The target is an archaeal ArsR family transcriptional regulator: MSRCSKENLEKIKANILRIIYDESPKAISALEIANIEVRDKEFVLKLLREMEMSNLVKNVTNKFSRKSYWAMTDQTYNKYKELL

The starting antibody Fv, numbered sequentially along each chain, is: VH: DVQLQESGPSLVKPSQTLSLTCSVTGDSITNHQWSWIRKFPGNRLEYMGYVDSSGGTLYNPSLKSRISITRDTSKNQYYLDLNSVTTEDTATYYCANHRLSYWGQGTLVTVSA VL: DIVLTQSPATLSVTPGNSVSLSCRASQSIDPFLHWYQQKSHESPRLLIKYARIRVSGIPSRFRGRGRGTRFRLSINSVETEDFGMYFCQQNGEFPLTFGGGTKLEIK

This is the structural model for those sequences.
């Protein structure tokens, strides 16, 4: 069974953050992110929830939607842009 | 849906400021980030910079203090100002969204004495 | 800045044949590589986003692939409307950069 190293996990999160940045201010679904990263959707969802707990992203899903949608917090967007 | 149209002078003299307008229809400019790109003779493309949904900007370091991108949300337009131009700034200028999926038709600006 | 090197500079092909265009990045940018077509007197048209995802409305004969620093655009059974310039573009690092282009022309 392969295991995602801590370094690989952080790279995947960094890619997710960049994808979300590029879509700003519009939200992007976890399914689309998973397709871009060529990863399992549930794995991507786990990472997104971890990133939400760290206040990097926010879940902006309409409560009537079965697909989750994600965006950067305003704080994260501004900080990310400064580091470009 | 989204359409972009560049407008401005086709001829600018060296040392002057090149000023262009991008008019956006089909969506509000606050829903996207907006870029300027130019294509030099010989098919070389250069990304110039963008303005984000809050009006903040980020510019290609190669253009440094020469470039300014601004917007007017009431007119649904954004603008390019490029100061102190030389003949090397002769190019076709495009406006586009940040993802570069919607492009204007482009406008040729010639810098000549 | 990230340099994108496209090859060949010009590719001559008879319609109906298949081609593959190359884009090499100076450092790893996967998946942040995108492909554009620009025909004479037209604006660039996005074909492939994120290395391999065909944009809505783009014919299935266009296919992108690649990882790390090496990327390719395939066009199966080239049609006459496919002739023109093709550019790769990266947004893995600011500033965004473009390759020098490949001209696809009729043989």
């Amino acid at each position: 069974m392969s295991r995602c190293s801590k370094e690989n996990l952080e790279k995947i999160k960094a890619n997710i953050l960049r994808i979300i940045y590029d879509e700003s201010p519009k939200a992007i679904s976890a399914l689309e992110i998973a397709n871009i990263e060529v990863r399992d959707k549930e794995f991507v969802l786990k990472l997104l929830r971890e990133m939400e707990m760290s206040n990097l992203v926010k879940n902006v899903t309409n409560k009537f939607s079965r697909k989750s949608y994600w965006a950067m917090t305003d704080q994260t967007y501004n900080k990310y842009k400064e580091l470009l | 849906d989204v359409q972009l149209q560049e407008s401005g002078p086709s001829l600018v003299k060296p040392s002057q400021t090149l000023s262009l307008t991008c008019s956006v229809t089909g969506d509000s400019i606050t829903n996207h980030q907006w870029s300027w790109i130019r294509k030099f003779p010989g098919n070389r493309l250069e990304y110039m910079g963008y303005v984000d949904s809050s009006g903040g900007t980020l510019y290609n370091p190669s253009l440094k203090s020469r470039i300014s991108i601004t917007r007017d949300t009431s007119k649904n337009q954004y603008y390019l100002d490029l100061n102190s131009v030389t003949t090397e700034d002769t190019a076709t200028y495009y406006c586009a969204n940040h993802r570069l999926s919607y492009w204007g038709q482009g406008t040729l600006v010639t810098v000549s004495a | 800045d990230i340099v994108l090197t496209q090859s060949p500079a010009t590719l001559s092909v008879t319609p109906g044949n298949s081609v593959s265009l190359s884009c090499r990045a100076s450092q790893s940018i996967d998946p942040f590589l995108h492909w554009y077509q620009q025909k004479s007197h037209e604006s660039p048209r996005l074909l492939i986003k994120y290395a391999r995802i065909r944009v809505s409305g783009i014919p299935s004969r266009f296919r992108g692939r690649g990882r790390g620093t090496r990327f390719r655009l395939s066009i199966n059974s080239v049609e006459t409307e496919d002739f023109g310039m093709y550019f790769c573009q990266q947004n893995g690092e600011f500033p965004l950069t473009f390759g020098g282009g490949t001209k696809l022309e009729i043989k």

All structures and binding changes here come from a computational model, and none is measured.

## VL 50 and 91

What does VL Y50R + N91D do? Predicted binding is far weaker. Originally Y50 rests against target I36 and N91 hydrogen-bonds to target D22, but the variant cannot be placed reliably. Putting a charge beside a hydrophobic residue and an acid beside another acid could each be costly.

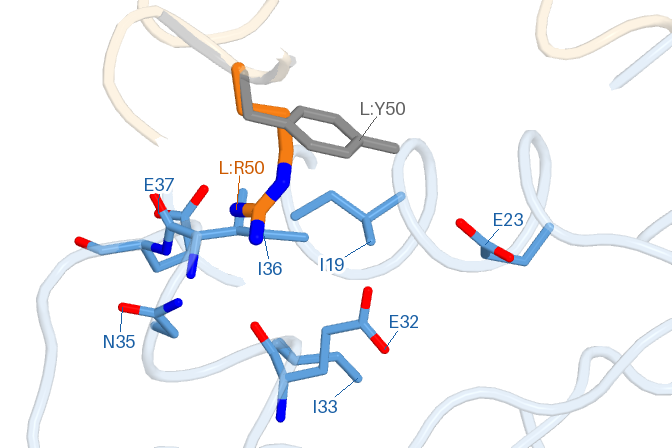
VL Y50R is overlaid on the earlier pose near target I19, E23 and I36, with the old side chain gray, the new orange and target residues blue. Only one of the repeated predictions is pictured each time, with dashes for its possible hydrogen bonds; the text goes by what most predictions agree on, which may be fewer bonds.

## VL 31 and 92

How does VL P31I + G92L fare? It scores below the starting design. I31 still meets target I36, and L92 keeps the backbone hydrogen bond to target R18. Some contacts appear elsewhere, but VL R52 loses its bond to the target's I36 backbone. Replacing proline and glycine may disturb the shapes of these loops.

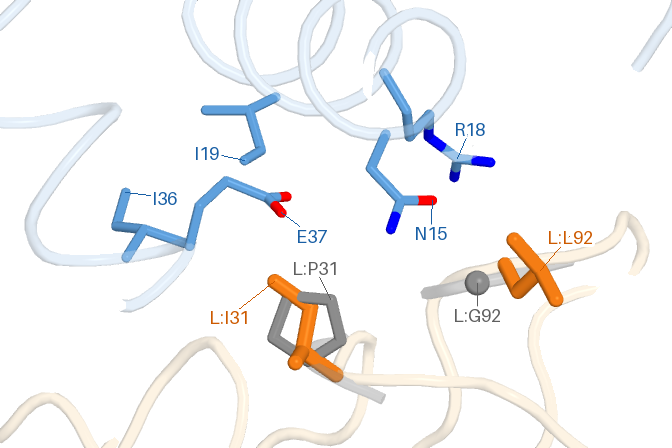
VL P31I + G92L is shown with target N15, R18 and I36.

## VH 58 and VL 94

What follows from VH L58V + VL F94H? The pair is predicted to boost binding and becomes the working design. Both positions still touch target L84, and V58 also meets target K81. Smaller side chains may fit this edge more comfortably, though neither mutation is tested alone.

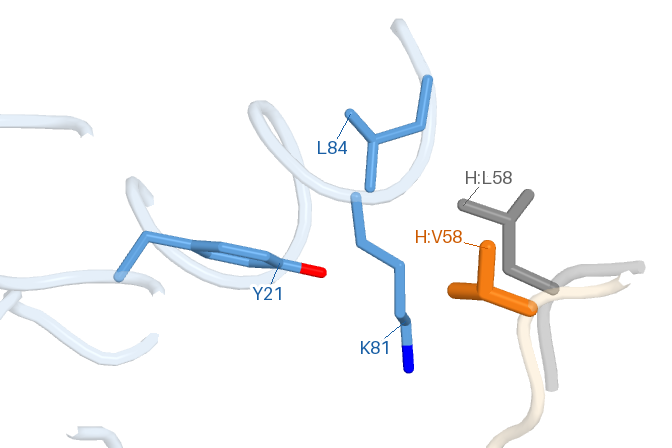
VH L58V is shown with target Y21, K81 and L84.

## VH 33 and VL 51

Where does VH Q33F + VL A51T lead? Predicted binding is stronger, and both mutations are carried forward. Q33 hydrogen-bonded to target Y77 and the S24 backbone, whereas F33 lies against S24, P25 and Y77. Proline and tyrosine rings are natural partners for an aromatic side chain.

Meanwhile, VH Y50 gains a hydrogen bond to target Y77, and VL Y50 gains one to target E23. VL 51 makes no lasting contact before or after, though an indirect contribution remains possible.

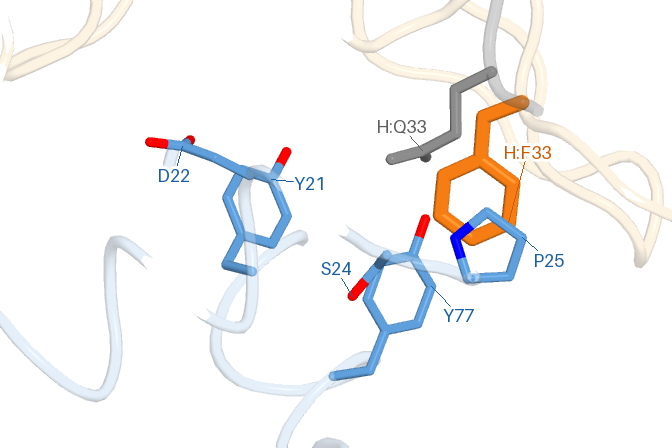
VH Q33F is shown with target S24, P25 and Y77.

## VH 99 and VL 32

What happens with VH R99Y + VL F32I? The variant is much less likely to bind, by the model. R99 formed a salt bridge with target E23, while Y99 only grazes target S24 and Y77. F32 covered target N15, R18 and I19, while I32 finds no steady partner. The pose shifts, plausibly because both anchors go together.

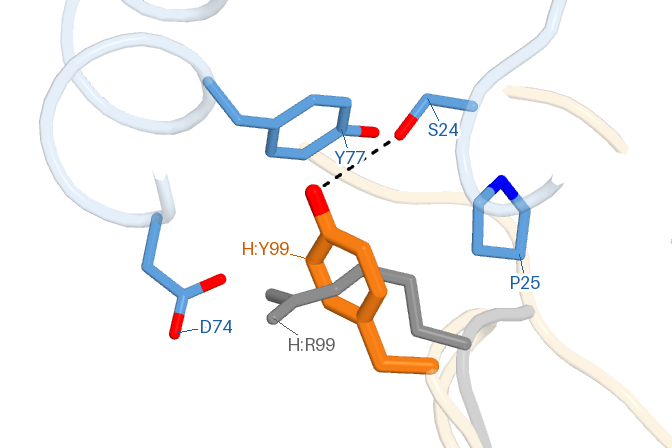
VH R99Y is shown near target S24, P25 and Y77, with the old binder overlaid on the new pose.

## VL 50 and 92

How does the model judge VL Y50Q + G92M? It is computed to be strongly unfavorable, with no dependable pose. Y50 was lying against target I19 and I36 while hydrogen-bonding to E23, and G92 only skimmed target R18. Glutamine can form hydrogen bonds but lacks the broad ring, and methionine may be awkward where glycine sat.

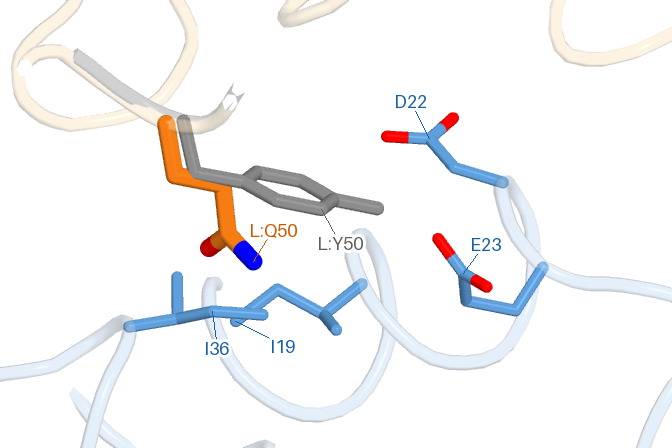
VL Y50Q is overlaid on the earlier pose near target I19, E23 and I36.

## VH 99 and VL 32 again

What about VH R99K + VL F32Y? These conservative mutations are predicted to diminish binding sharply. K99 retains the salt bridge to target E23, and Y32 still touches target R18 and I19 while bonding to the N15 backbone. VL R52 loses target V38, but the contacts do not explain so large a drop.

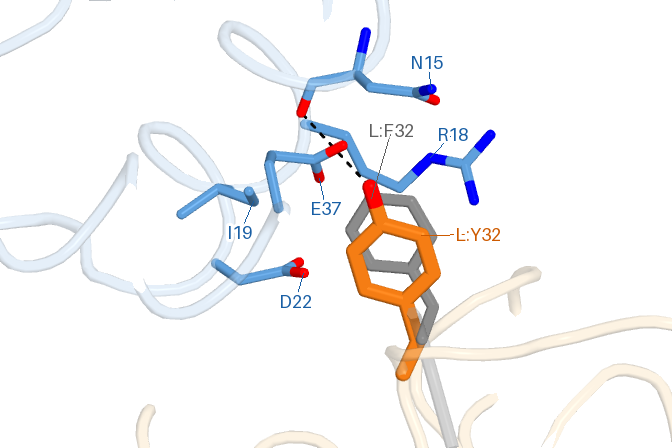
VL F32Y is shown with target N15, R18 and I19.

## VH 32 and VL 91

What comes of VH H32D + VL N91S? It scores above the working design and replaces it. D32 settles against target P25, which histidine only brushed. S91 keeps asparagine's hydrogen bonds to target R18 and D22. VH H98 also gains contact with target D22 and a bond to the S24 backbone, so the benefit may come from a closer fit along this stretch.

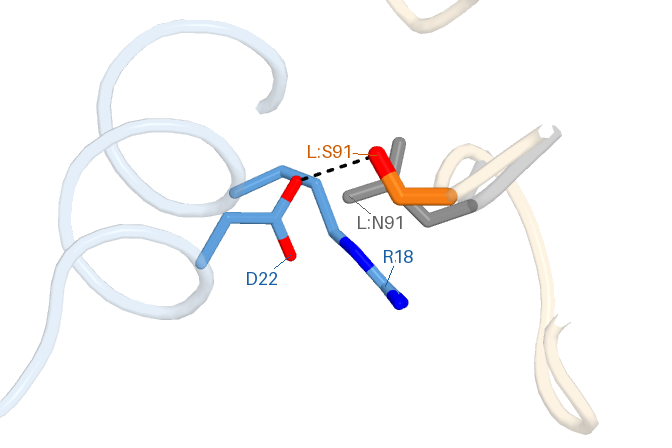
VL N91S is shown with target R18 and D22.

## VL 52 and 91

Does VL R52H + S91R change the picture? Predicted binding is about the same, so the working design stays. R91 turns the hydrogen bond with target D22 into a salt bridge. H52 bonds to the target backbone at N35 instead of I36, and touches I36 in place of V38. These changes could be neutral or could cancel.

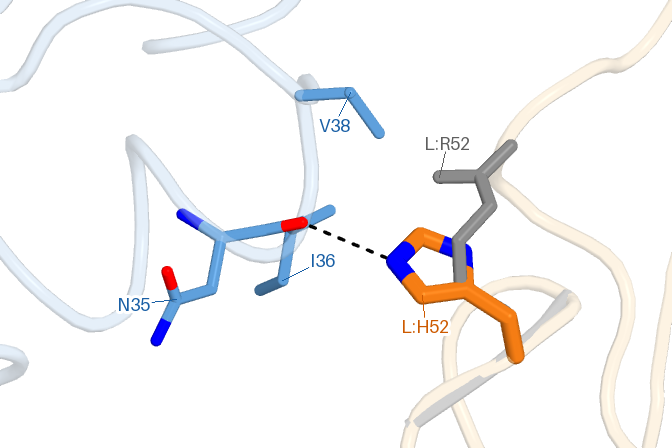
VL R52H is shown with target N35, I36 and V38.

## VL 91 and 96

How does VL S91R + L96I compare? It scores about level and is not adopted. The salt bridge to target D22 returns, and I96 loses leucine's faint contact with target R18. As in the previous variant, VH H98 loses target Y21. A new charge pair need not help, perhaps because both charges must shed water to form it.

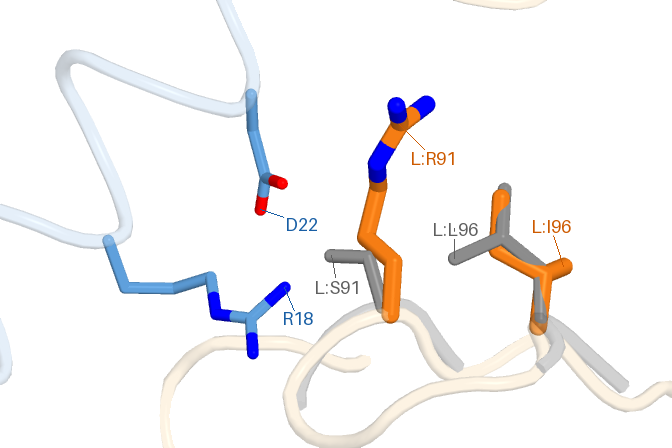
VL S91R + L96I is shown with target R18 and D22.

## VH 52 and VL 49

What is the effect of VH D52F + VL K49Q? Predicted binding is far weaker, and the model finds no convincing placement. D52 hydrogen-bonded to target Y77 and paired with K81, while K49 paired with target E32. Neither replacement is charged, so the lost salt bridges are a likely cause, with their shares unknown.

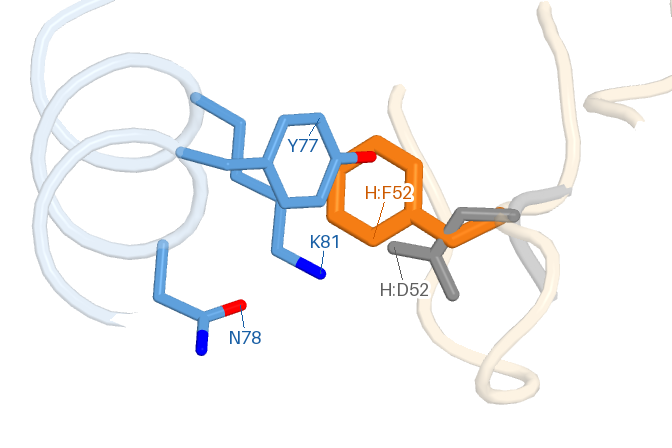
VH D52F is overlaid on the earlier pose near target Y77, N78 and K81.

## VL 30 and 50

Where does VL D30P + Y50H land? It scores below the working design. Position 30 only grazes target N15 either way. H50 keeps target I36 but loses I19 and E23, suggesting that the smaller ring cannot span tyrosine's site. Proline may also matter, since neighboring VL P31 loses target I36.

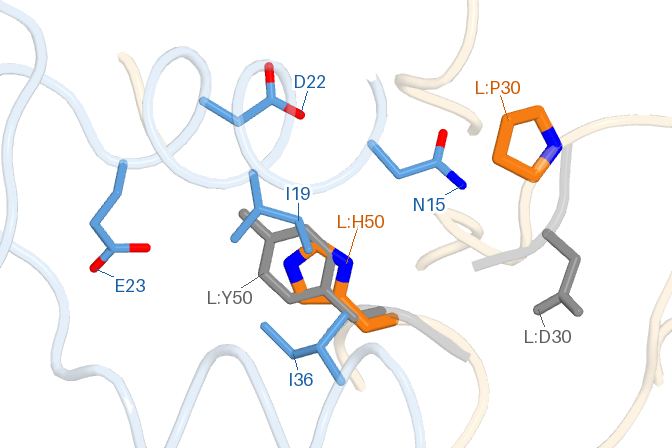
VL D30P + Y50H is shown with target N15, I19, E23 and I36.

## VH 33 and 58

What does VH F33L + V58N bring? It is computed to be unfavorable. N58 still meets target K81. L33 keeps target P25 and Y77 but loses S24, and VH H98 loses its bond to the S24 backbone. Leucine may fill this site less well than a flat ring, although asparagine could share the blame.

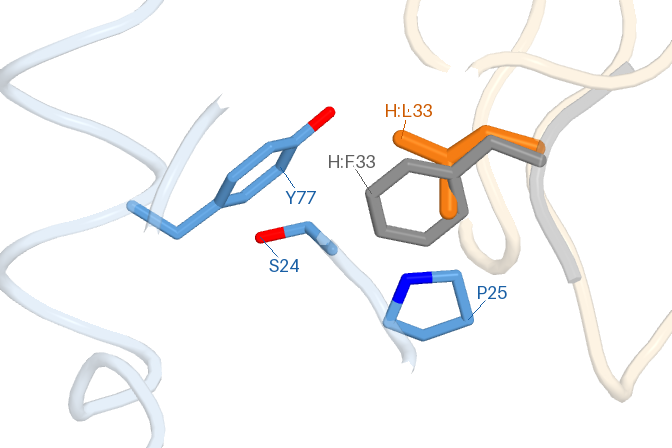
VH F33L is shown with target S24, P25 and Y77.

## VH 52 and VL 53

How does VH D52Y + VL I53V turn out? By the model, it is far less likely to bind. Y52 touches target Y77 and K81 and hydrogen-bonds to K81, but the salt bridge and the bond to Y77 are gone. VL 53 moves from target N35 to I36. Both variants with a ring at VH 52 fare badly, which suggests a preference for the small acid.

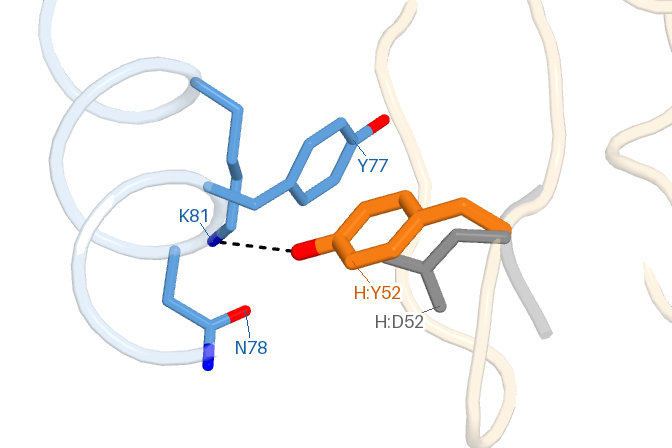
VH D52Y is shown with target Y77, N78 and K81.

## VH 98 and VL 93

What does the model make of VH H98K + VL E93G? Predicted binding hardly moves, and the working design stands. H98 lay along target Y21, D22 and S24, bonding to the S24 backbone. K98 bonds to the backbone of each, perhaps exchanging ring contact for comparable polar contact. VL 93 only skims target R18 before and after.

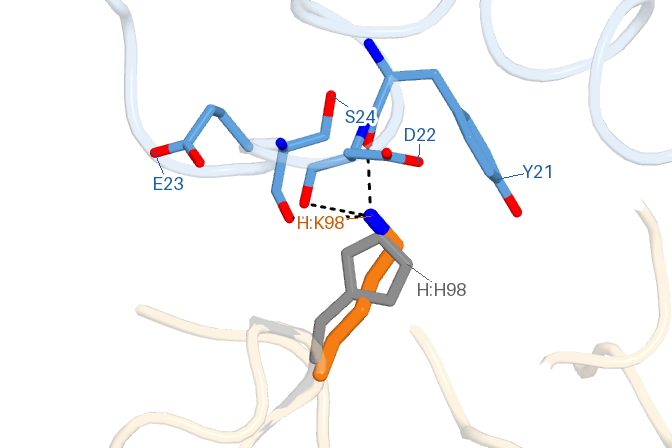
VH H98K is shown with target Y21, D22 and S24.

## VH 98 and 101

Does VH H98R + S101N make a difference? It scores about even and is left aside. R98 touches target Y21 and D22, and bonds to the backbone at Y21 instead of S24. Position 101 has no steady contact in either form. VH 98 seems to accept several hydrogen-bond donors.

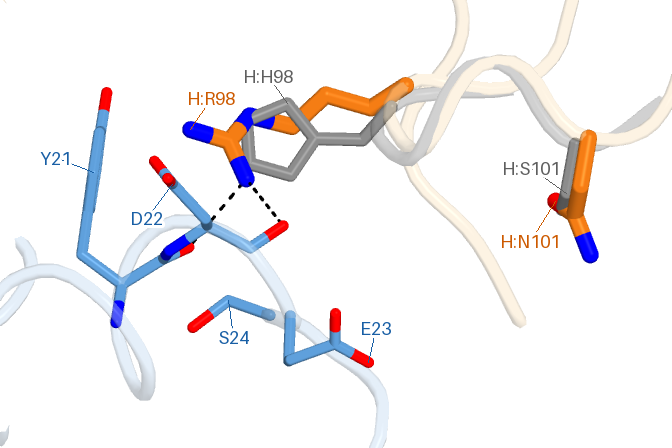
VH H98R + S101N is shown with target Y21, D22 and S24.

## VH 32 and VL 93

What results from VH D32E + VL E93G? It is computed to be roughly neutral and is not kept. E32 touches target P25 more lightly than D32 did, and VL 93 remains at the fringe of target R18. Neither contact appears sensitive to these mutations.

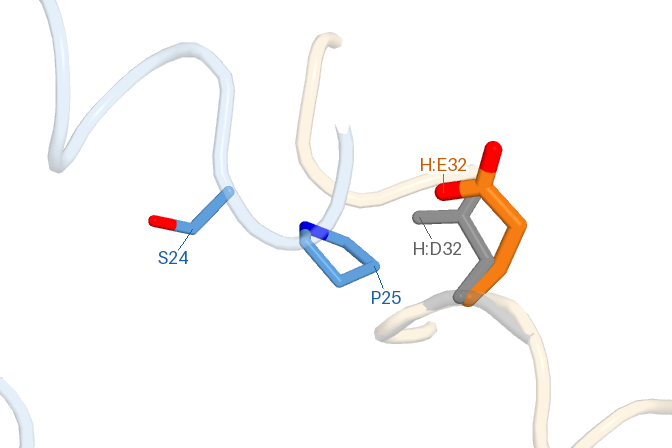
VH D32E is shown with target S24 and P25.

## The resulting design

The best design carries VH H32D + Q33F + L58V and VL A51T + N91S + F94H. Its predicted binding is far stronger than the starting design's, and its interface is modelled with confidence.

Its sequence is: VH: DVQLQESGPSLVKPSQTLSLTCSVTGDSITNDFWSWIRKFPGNRLEYMGYVDSSGGTVYNPSLKSRISITRDTSKNQYYLDLNSVTTEDTATYYCANHRLSYWGQGTLVTVSA VL: DIVLTQSPATLSVTPGNSVSLSCRASQSIDPFLHWYQQKSHESPRLLIKYTRIRVSGIPSRFRGRGRGTRFRLSINSVETEDFGMYFCQQSGEHPLTFGGGTKLEIK

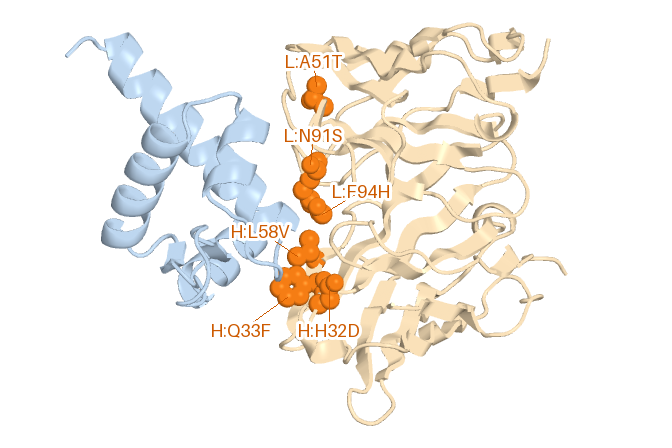
The final complex shows the target in pale blue, the binder in pale orange and the mutated side chains as orange spheres.

## What this target wants

The predictions favor aromatic rings at the main contact patches: VH F33 against target S24, P25 and Y77, VL F32 against target N15, R18 and I19, and VL Y50 across target I19 and I36 with a hydrogen bond to E23. Around them, they favor VH D52 for target Y77 and K81, VH R99 beside target E23, and VL K49 opposite target E32.

Hydrogen-bond donors suit the target's Y21 to S24 stretch. Serine suffices at VL 91, and histidine, lysine or arginine serves at VH 98, with no predicted gain from the added charge. Near target K81 and L84, the compact pair of VH V58 and VL H94 is favored.

The predictions argue against rings at VH 52, bulk at VL 92, an acid at VL 91 facing target D22, and replacing VL Y50. Even conservative changes to VH R99 and VL F32 together are costly. Because every variant changes two residues, these preferences for single positions remain inferences.